# Antibody variants against a bacterial DUF433 domain-containing protein

Target, a bacterial DUF433 domain-containing protein: MLGFDRITFDPRIMAGQACIRGMRVPVSLILNLVANGKTVAEIIEDYPYLEPEDIQQSLMYAAWLAREQVYPIVGEKAG

Starting antibody Fv, heavy and light variable domains: VH: QITLKESGPTLVKPTQTLTLTCTVSGFSVKDNIIHWIRQPPGKALEWLGVIHRDDRKRYNAAFMSRLTITKDNSKNQVVLTMNNMDPVDTATYYCARFNLPLNAFDYWGQGTLVTVSS VL: DIQMTQSPSSLSASVGDRVTITCKASQDIDDYLAWYQQKPGKAPKLLIYNADTRYTGVPDRFSGSGYGTDFTFTISSLQPEDIATYFCQQSYKLPETFGQGTKLEIK

Folding the sequences together gives this model.
Amino acid sequence: MLGFDRITFDPRIMAGQACIRGMRVPVSLILNLVANGKTVAEIIEDYPYLEPEDIQQSLMYAAWLAREQVYPIVGEKAG
Amino acid sequence: QITLKESGPTLVKPTQTLTLTCTVSGFSVKDNIIHWIRQPPGKALEWLGVIHRDDRKRYNAAFMSRLTITKDNSKNQVVLTMNNMDPVDTATYYCARFNLPLNAFDYWGQGTLVTVSS
Amino acid sequence: DIQMTQSPSSLSASVGDRVTITCKASQDIDDYLAWYQQKPGKAPKLLIYNADTRYTGVPDRFSGSGYGTDFTFTISSLQPEDIATYFCQQSYKLPETFGQGTKLEIK
Repeated sequence: MLGFDRITFDPRIMAGQACIRGMRVPVSLILNLVANGKTVAEIIEDYPYLEPEDIQQSLMYAAWLAREQVYPIVGEKAG
Repeated sequence: QITLKESGPTLVKPTQTLTLTCTVSGFSVKDNIIHWIRQPPGKALEWLGVIHRDDRKRYNAAFMSRLTITKDNSKNQVVLTMNNMDPVDTATYYCARFNLPLNAFDYWGQGTLVTVSS
Repeated sequence: DIQMTQSPSSLSASVGDRVTITCKASQDIDDYLAWYQQKPGKAPKLLIYNADTRYTGVPDRFSGSGYGTDFTFTISSLQPEDIATYFCQQSYKLPETFGQGTKLEIK
């Protein structure tokens, strides 16, 4: 996967969800934590084996996925 | 072949500073996570602290005022410094690699016994 | 800090016996639990990780199970070379914490 070297997909880990570097930490968890107002420092306090770039790549991956959405004819943006 | 080896003094007097060096072969400390763990004679293992790939450190709260963990990527070494040693700090000291996919310590050094006495 | 309590503290069994050791966490750690073997004067060796998965090269007689707070380690048919202290370790949260160990002897 070009550009997302910290994101892994293993069918044996969380049913193949996007996870961080083979850990049982899904990208969706990181996105949820950020969306609920957690800072990078707060996330790493609770998940000490995460690195700031893991969080950055999770957000970039989500942004990449959002660009693939078909926008409605009324011009709504996917978030 | 993966090895870790602890080296340093085996006898330390009370109040002195202990410095132990973990020399690693077969993988890089730059890309891996190394912990220090000790075992007092006949007792359970006690976690001391960790140095992450990005040099972040976490210390056991019971020891954090006295501990420093550093590393030298060019020498492939991790260094434990522990101030103000006391006889209760007598233990075998280990460095160990934490394997993230396994959530466990897959490789340990042989350990070094450090005795703290007058 | 998460405390890990093992039972029994020591155990004596015969070759061929099934041996069971338990480990209890003071709070939910999902399956972030490892089991180690430590022979006298040696560093620990990893046997089981993620509560139930054997590490590479570990014989089939060693197994683990559990989730949450209650975990079990089993040796299905005890062998003479299994004399050691066995202990659990949680990796759910720092500080990493260890059970006090179970000393296993052969009758």

The site consists mostly of target loops. One stretch runs from the helical residues Ile44 and Glu45 through Pro48, Tyr49, Leu50 and Glu51. Another spans Arg21 to Arg24, with Arg6 nearby.

Binder residues are labelled heavy or light, and numbering is sequential along each chain rather than by an antibody scheme. Nothing here is measured: all structures and outcomes come from computational prediction.

## The light-chain edge and target Pro48 and Tyr49

The first candidate carries light Asp52Ser in CDR-L2, where the aspartate makes no consistent contact with the target. The modelled interface after this replacement is plausibly less stable. The variant cannot be placed on the target with confidence, and the contacts do not explain the loss. The starting design remains the baseline, the best design so far and the one on which each new candidate is built.

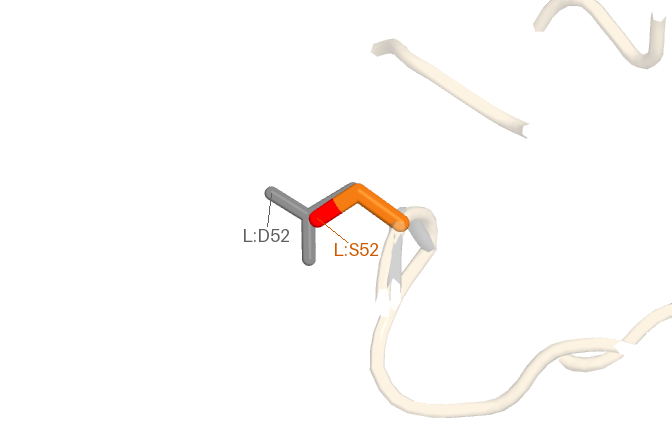
Light Asp52Ser is overlaid on the earlier pose, with the old side chain gray and the new one orange; target residues, blue in other close-ups, are too distant to appear. Dashes in these pictures mark polar contacts in a single prediction; the description keeps to bonds found in a majority of the models.

Heavy His52Phe changes a CDR-H2 residue that rests against target Pro48 and Tyr49. The computed result is much tighter binding. Phenylalanine lies against the same residues, while heavy His35 loses its packing against Tyr49 but keeps its hydrogen bond. A nonpolar ring probably suits the proline and tyrosine rings better than a polar imidazole, which is costlier to remove from water. This candidate becomes the baseline.

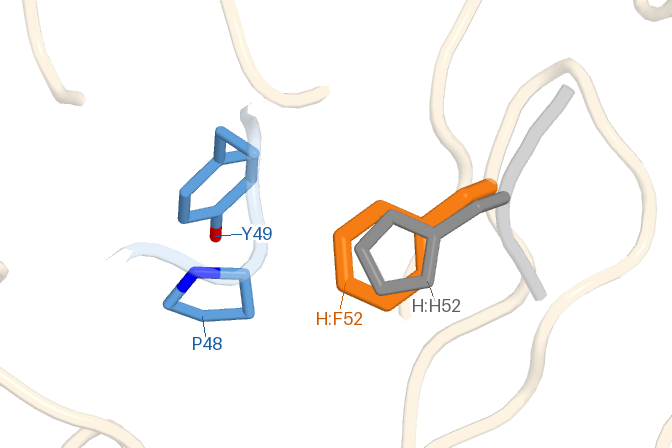
Heavy His52Phe is shown with target Pro48 and Tyr49.

Light Tyr32Asp replaces a CDR-L1 tyrosine that only grazes target Arg24. Against the target, this form is predicted to perform better than the baseline. The aspartate has no persistent partner on the target, and heavy Arg53 stops leaning on target Arg21. Extra negative charge in the neighbourhood of Arg24 may help at a distance, but no direct contact accounts for the gain. The replacement is carried forward.

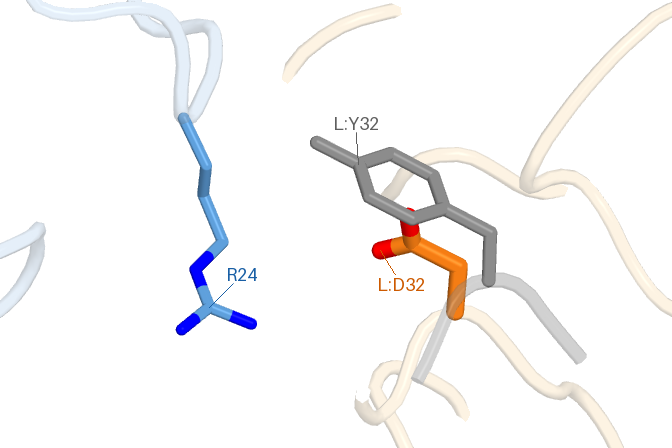
Light Tyr32Asp is shown with target Arg24.

Heavy Phe52Tyr adds a hydroxyl to the ring that meets target Pro48 and Tyr49. Carrying it, the binder is expected to attach far less firmly. No reliable bound arrangement emerges, so the new contacts are unknown. The hydroxyl may lack room or a hydrogen-bonding partner, which would fit a preference for a wholly nonpolar ring. The baseline keeps phenylalanine.

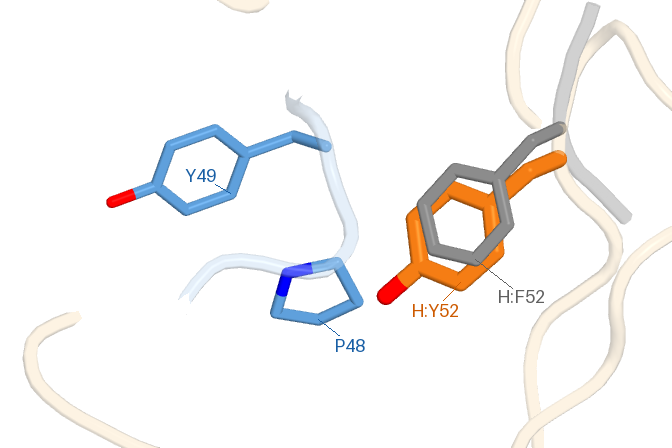
Heavy Phe52Tyr is shown beside target Pro48 and Tyr49.

## CDR-H2 along target Ile44 to Leu50

Heavy Arg56Gln replaces an arginine that lies against target Ile44 and hydrogen-bonds to the backbone of Pro48 and Leu50. Following this replacement, the target is predicted to be bound far worse than by the baseline. Glutamine holds no lasting contact with the target. Although it can donate hydrogen bonds, it is probably too short to bridge the backbone groups that arginine reaches with its broad guanidinium tip. Arginine stays.

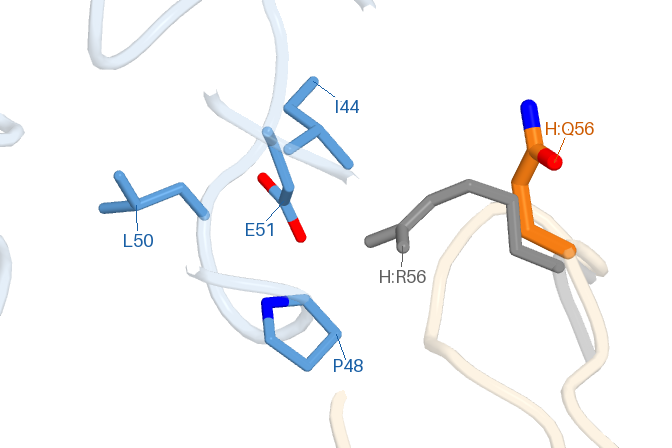
Heavy Arg56Gln is shown with target Ile44, Pro48, Leu50 and Glu51.

Heavy Arg58Lys alters a residue that forms a salt bridge with target Glu45, hydrogen-bonds to the backbone of Ile44 and Glu45, and rests on Glu45 and Pro48. The predicted interface is plausibly as stable as before. Lysine retains only the salt bridge, suggesting that positive charge matters more here than arginine's additional contacts. The baseline is unchanged.

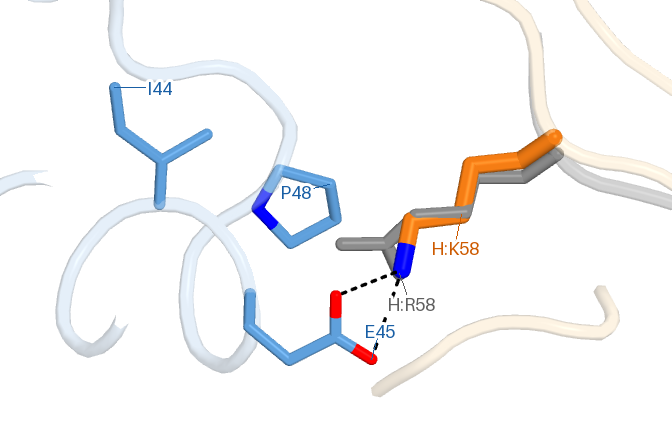
Heavy Arg58Lys is shown with target Ile44, Glu45 and Pro48.

## Around target Arg24 and Tyr49

Light Asn50Arg replaces a CDR-L2 asparagine in marginal contact with target Arg24. Binding is computed to be essentially unaltered. The new arginine presses against Arg24, bringing like charges together, so added packing and repulsion may roughly cancel. The replacement is not kept.

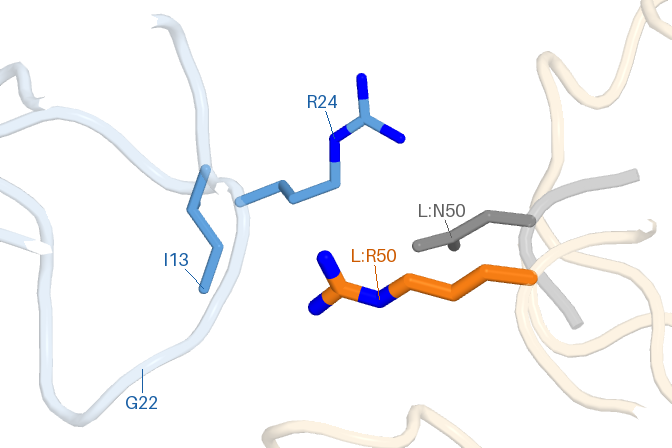
Light Asn50Arg is shown with target Ile13, Gly22 and Arg24.

Light Asp31Glu lengthens the CDR-L1 side chain that forms a salt bridge with target Arg24. In the prediction, this form performs on a par with the baseline. Glutamate preserves the salt bridge and adds packing against Arg24, whose flexible side chain can presumably accommodate either length. The baseline keeps aspartate.

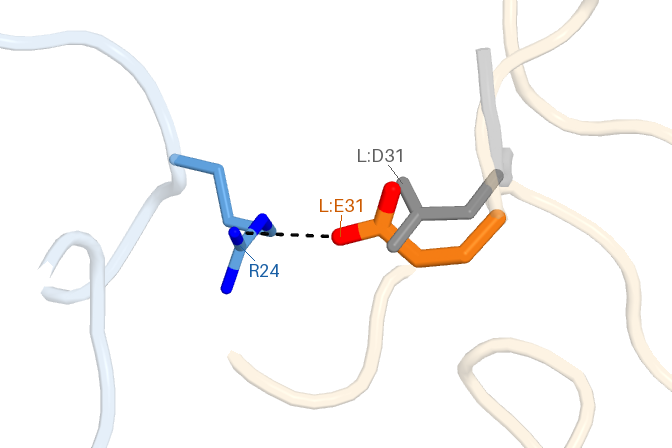
Light Asp31Glu is shown with target Arg24.

Heavy Ile33Val trims a CDR-H1 side chain that sits against target Tyr49. With this replacement, the binder is expected to attach more firmly. Valine still meets Tyr49, and elsewhere light Asn50 gains a hydrogen bond and packing with target Arg24. The smaller side chain may let the target settle closer to the light chain. This candidate becomes the baseline, retaining heavy Phe52 and light Asp32.

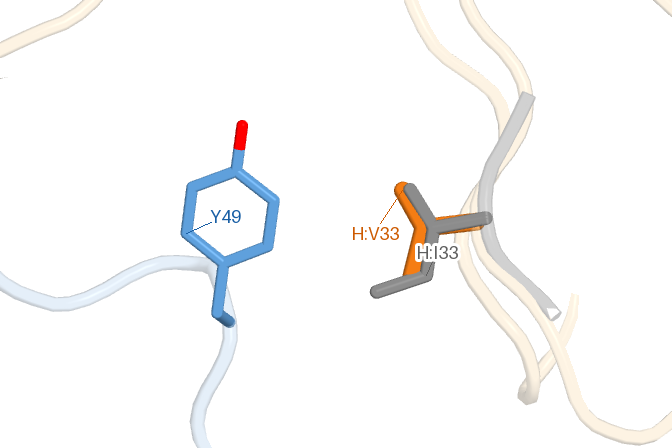
Heavy Ile33Val is shown with target Tyr49.

Light Asp31Ile puts a hydrocarbon side chain in place of the acid paired with target Arg24. In the model, the target is then bound about as well as by the baseline. Isoleucine lies along Arg24 without a salt bridge, and light Asn50 loses its hydrogen bond and packing there. Either the new nonpolar contact compensates or these interactions contribute little, which cautions against crediting light Asn50 for the preceding gain. The baseline stands.

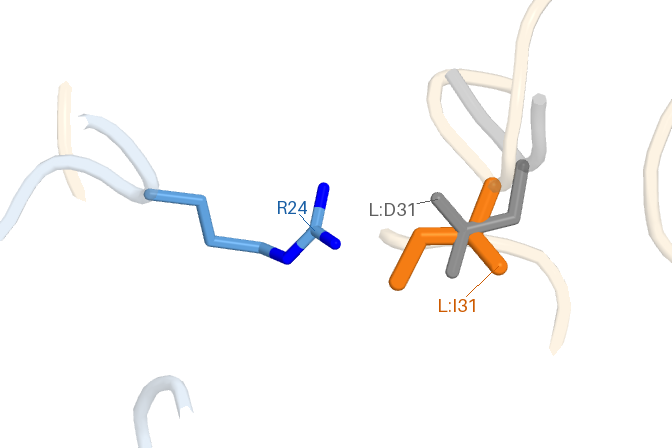
Light Asp31Ile is shown beside target Arg24.

Light Leu94Val shortens a CDR-L3 residue that rests on target Pro48. The modelled interface is plausibly about as stable as the baseline's. Valine touches both Pro48 and Tyr49, and heavy Arg58 gains packing against Pro48. Either aliphatic side chain seems adequate, and a longer list of contacts need not mean a better design. Leucine is retained.

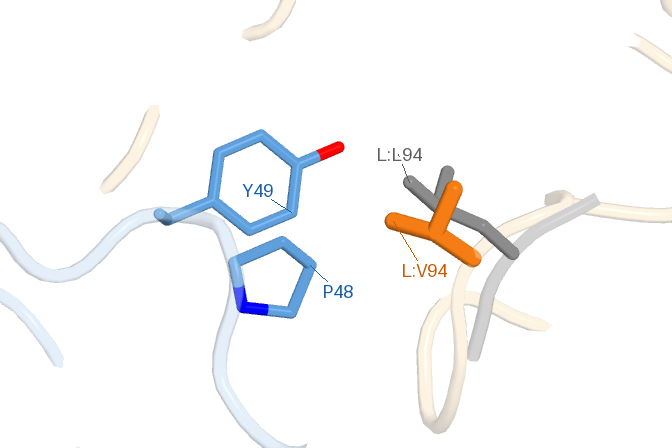
Light Leu94Val is shown with target Pro48 and Tyr49.

## The heavy-chain loops across the site

Heavy Arg53Pro replaces a CDR-H2 arginine that forms a salt bridge with target Glu51 while sitting near the like charges of target Arg6 and Arg21. The calculation gives weaker binding. Proline only brushes Glu51. Losing the salt bridge probably outweighs any relief from repulsion, although proline's constrained backbone could also disturb the loop. The candidate is set aside.

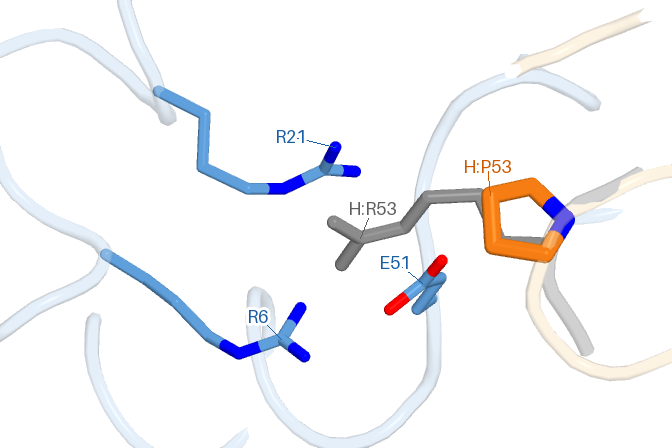
Heavy Arg53Pro is shown with target Arg6, Arg21 and Glu51.

Heavy Phe52His returns the starting residue to the position where phenylalanine covers target Pro48 and Tyr49. This form is predicted to perform far worse than the baseline. Histidine touches the same residues, so the difference likely lies in the chemistry of the contact. As with tyrosine, a more polar ring appears a poorer match for this patch. Phenylalanine stays.

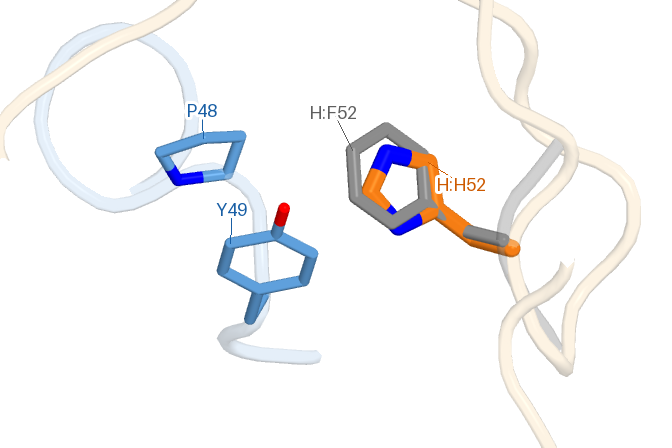
Heavy Phe52His is shown with target Pro48 and Tyr49.

Heavy Pro101Lys changes a CDR-H3 proline lying against target Gly22. Carrying lysine, the binder is expected to attach with about equal firmness. The contact with Gly22 persists and no salt bridge appears, suggesting that this contact does not depend on the proline ring. The baseline keeps proline.

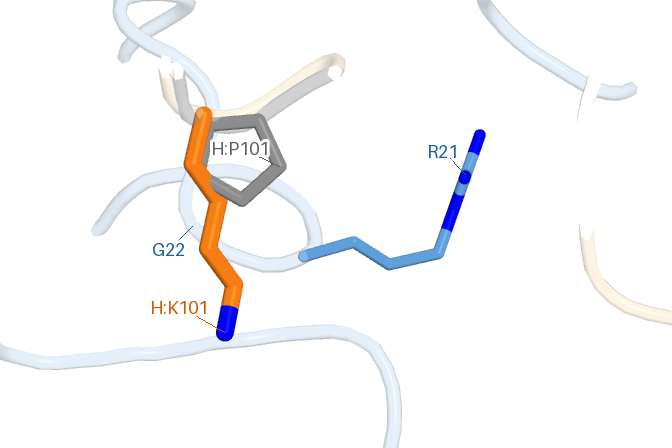
Heavy Pro101Lys is shown with target Arg21 and Gly22.

Heavy His35Phe replaces the CDR-H1 histidine that hydrogen-bonds to target Tyr49. Afterward, the target is predicted to be bound worse than by the baseline. Phenylalanine makes only glancing contact with Tyr49, though heavy Arg58 gains packing against target Pro48. The lost hydrogen bond is the likely cause: the exchange that helps at heavy position 52, where histidine only supplies packing, here removes a polar partner. Histidine is kept.

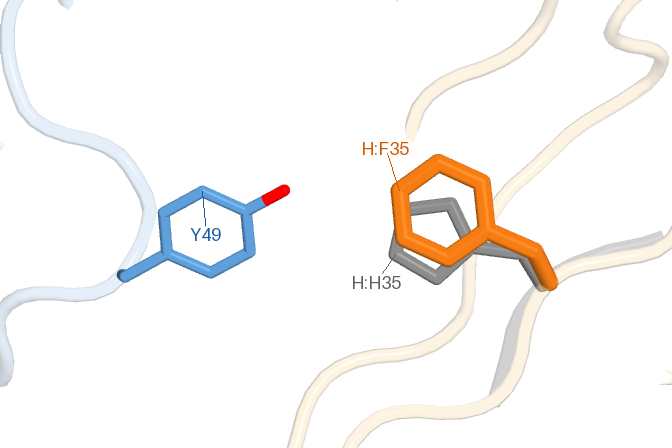
Heavy His35Phe is shown with target Tyr49.

## The interface as a whole

The best design in the series is heavy Ile33Val + heavy His52Phe + light Tyr32Asp. It ranks far above the start in the predictions, and its interface is modelled with moderate confidence.

Final design: VH: QITLKESGPTLVKPTQTLTLTCTVSGFSVKDNVIHWIRQPPGKALEWLGVIFRDDRKRYNAAFMSRLTITKDNSKNQVVLTMNNMDPVDTATYYCARFNLPLNAFDYWGQGTLVTVSS VL: DIQMTQSPSSLSASVGDRVTITCKASQDIDDDLAWYQQKPGKAPKLLIYNADTRYTGVPDRFSGSGYGTDFTFTISSLQPEDIATYFCQQSYKLPETFGQGTKLEIK

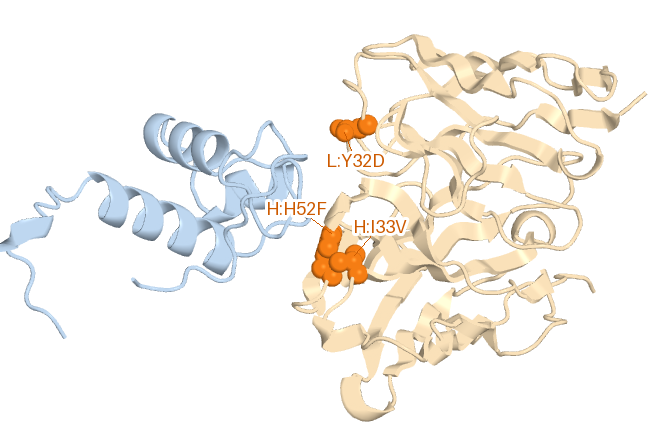
The whole final complex is shown with the target pale blue, the binder pale orange and the side chains that differ from the start as orange spheres.

The predictions favor a binder that surrounds target Pro48 and Tyr49 with nonpolar side chains: phenylalanine at heavy 52, valine in preference to isoleucine at heavy 33, and leucine or valine at light 94. Heavy His35 supplies a hydrogen bond to Tyr49. Light Glu96 also bonds to that tyrosine, and heavy Phe98 and Leu100 lie against it, though no candidate tests these residues.

Around this core, the predictions favor arginine at heavy 56 to reach the target backbone, arginine at heavy 53 to pair with target Glu51, and either arginine or lysine at heavy 58 opposite target Glu45. At the edge they prefer aspartate at light 32 and light 52, for reasons the contacts leave open, while light 31, light 50 and heavy 101 tolerate the replacements tried. They argue against a polar ring at heavy 52, a shorter neutral side chain at heavy 56, proline at heavy 53, and a ring at heavy 35 that cannot hydrogen-bond to target Tyr49.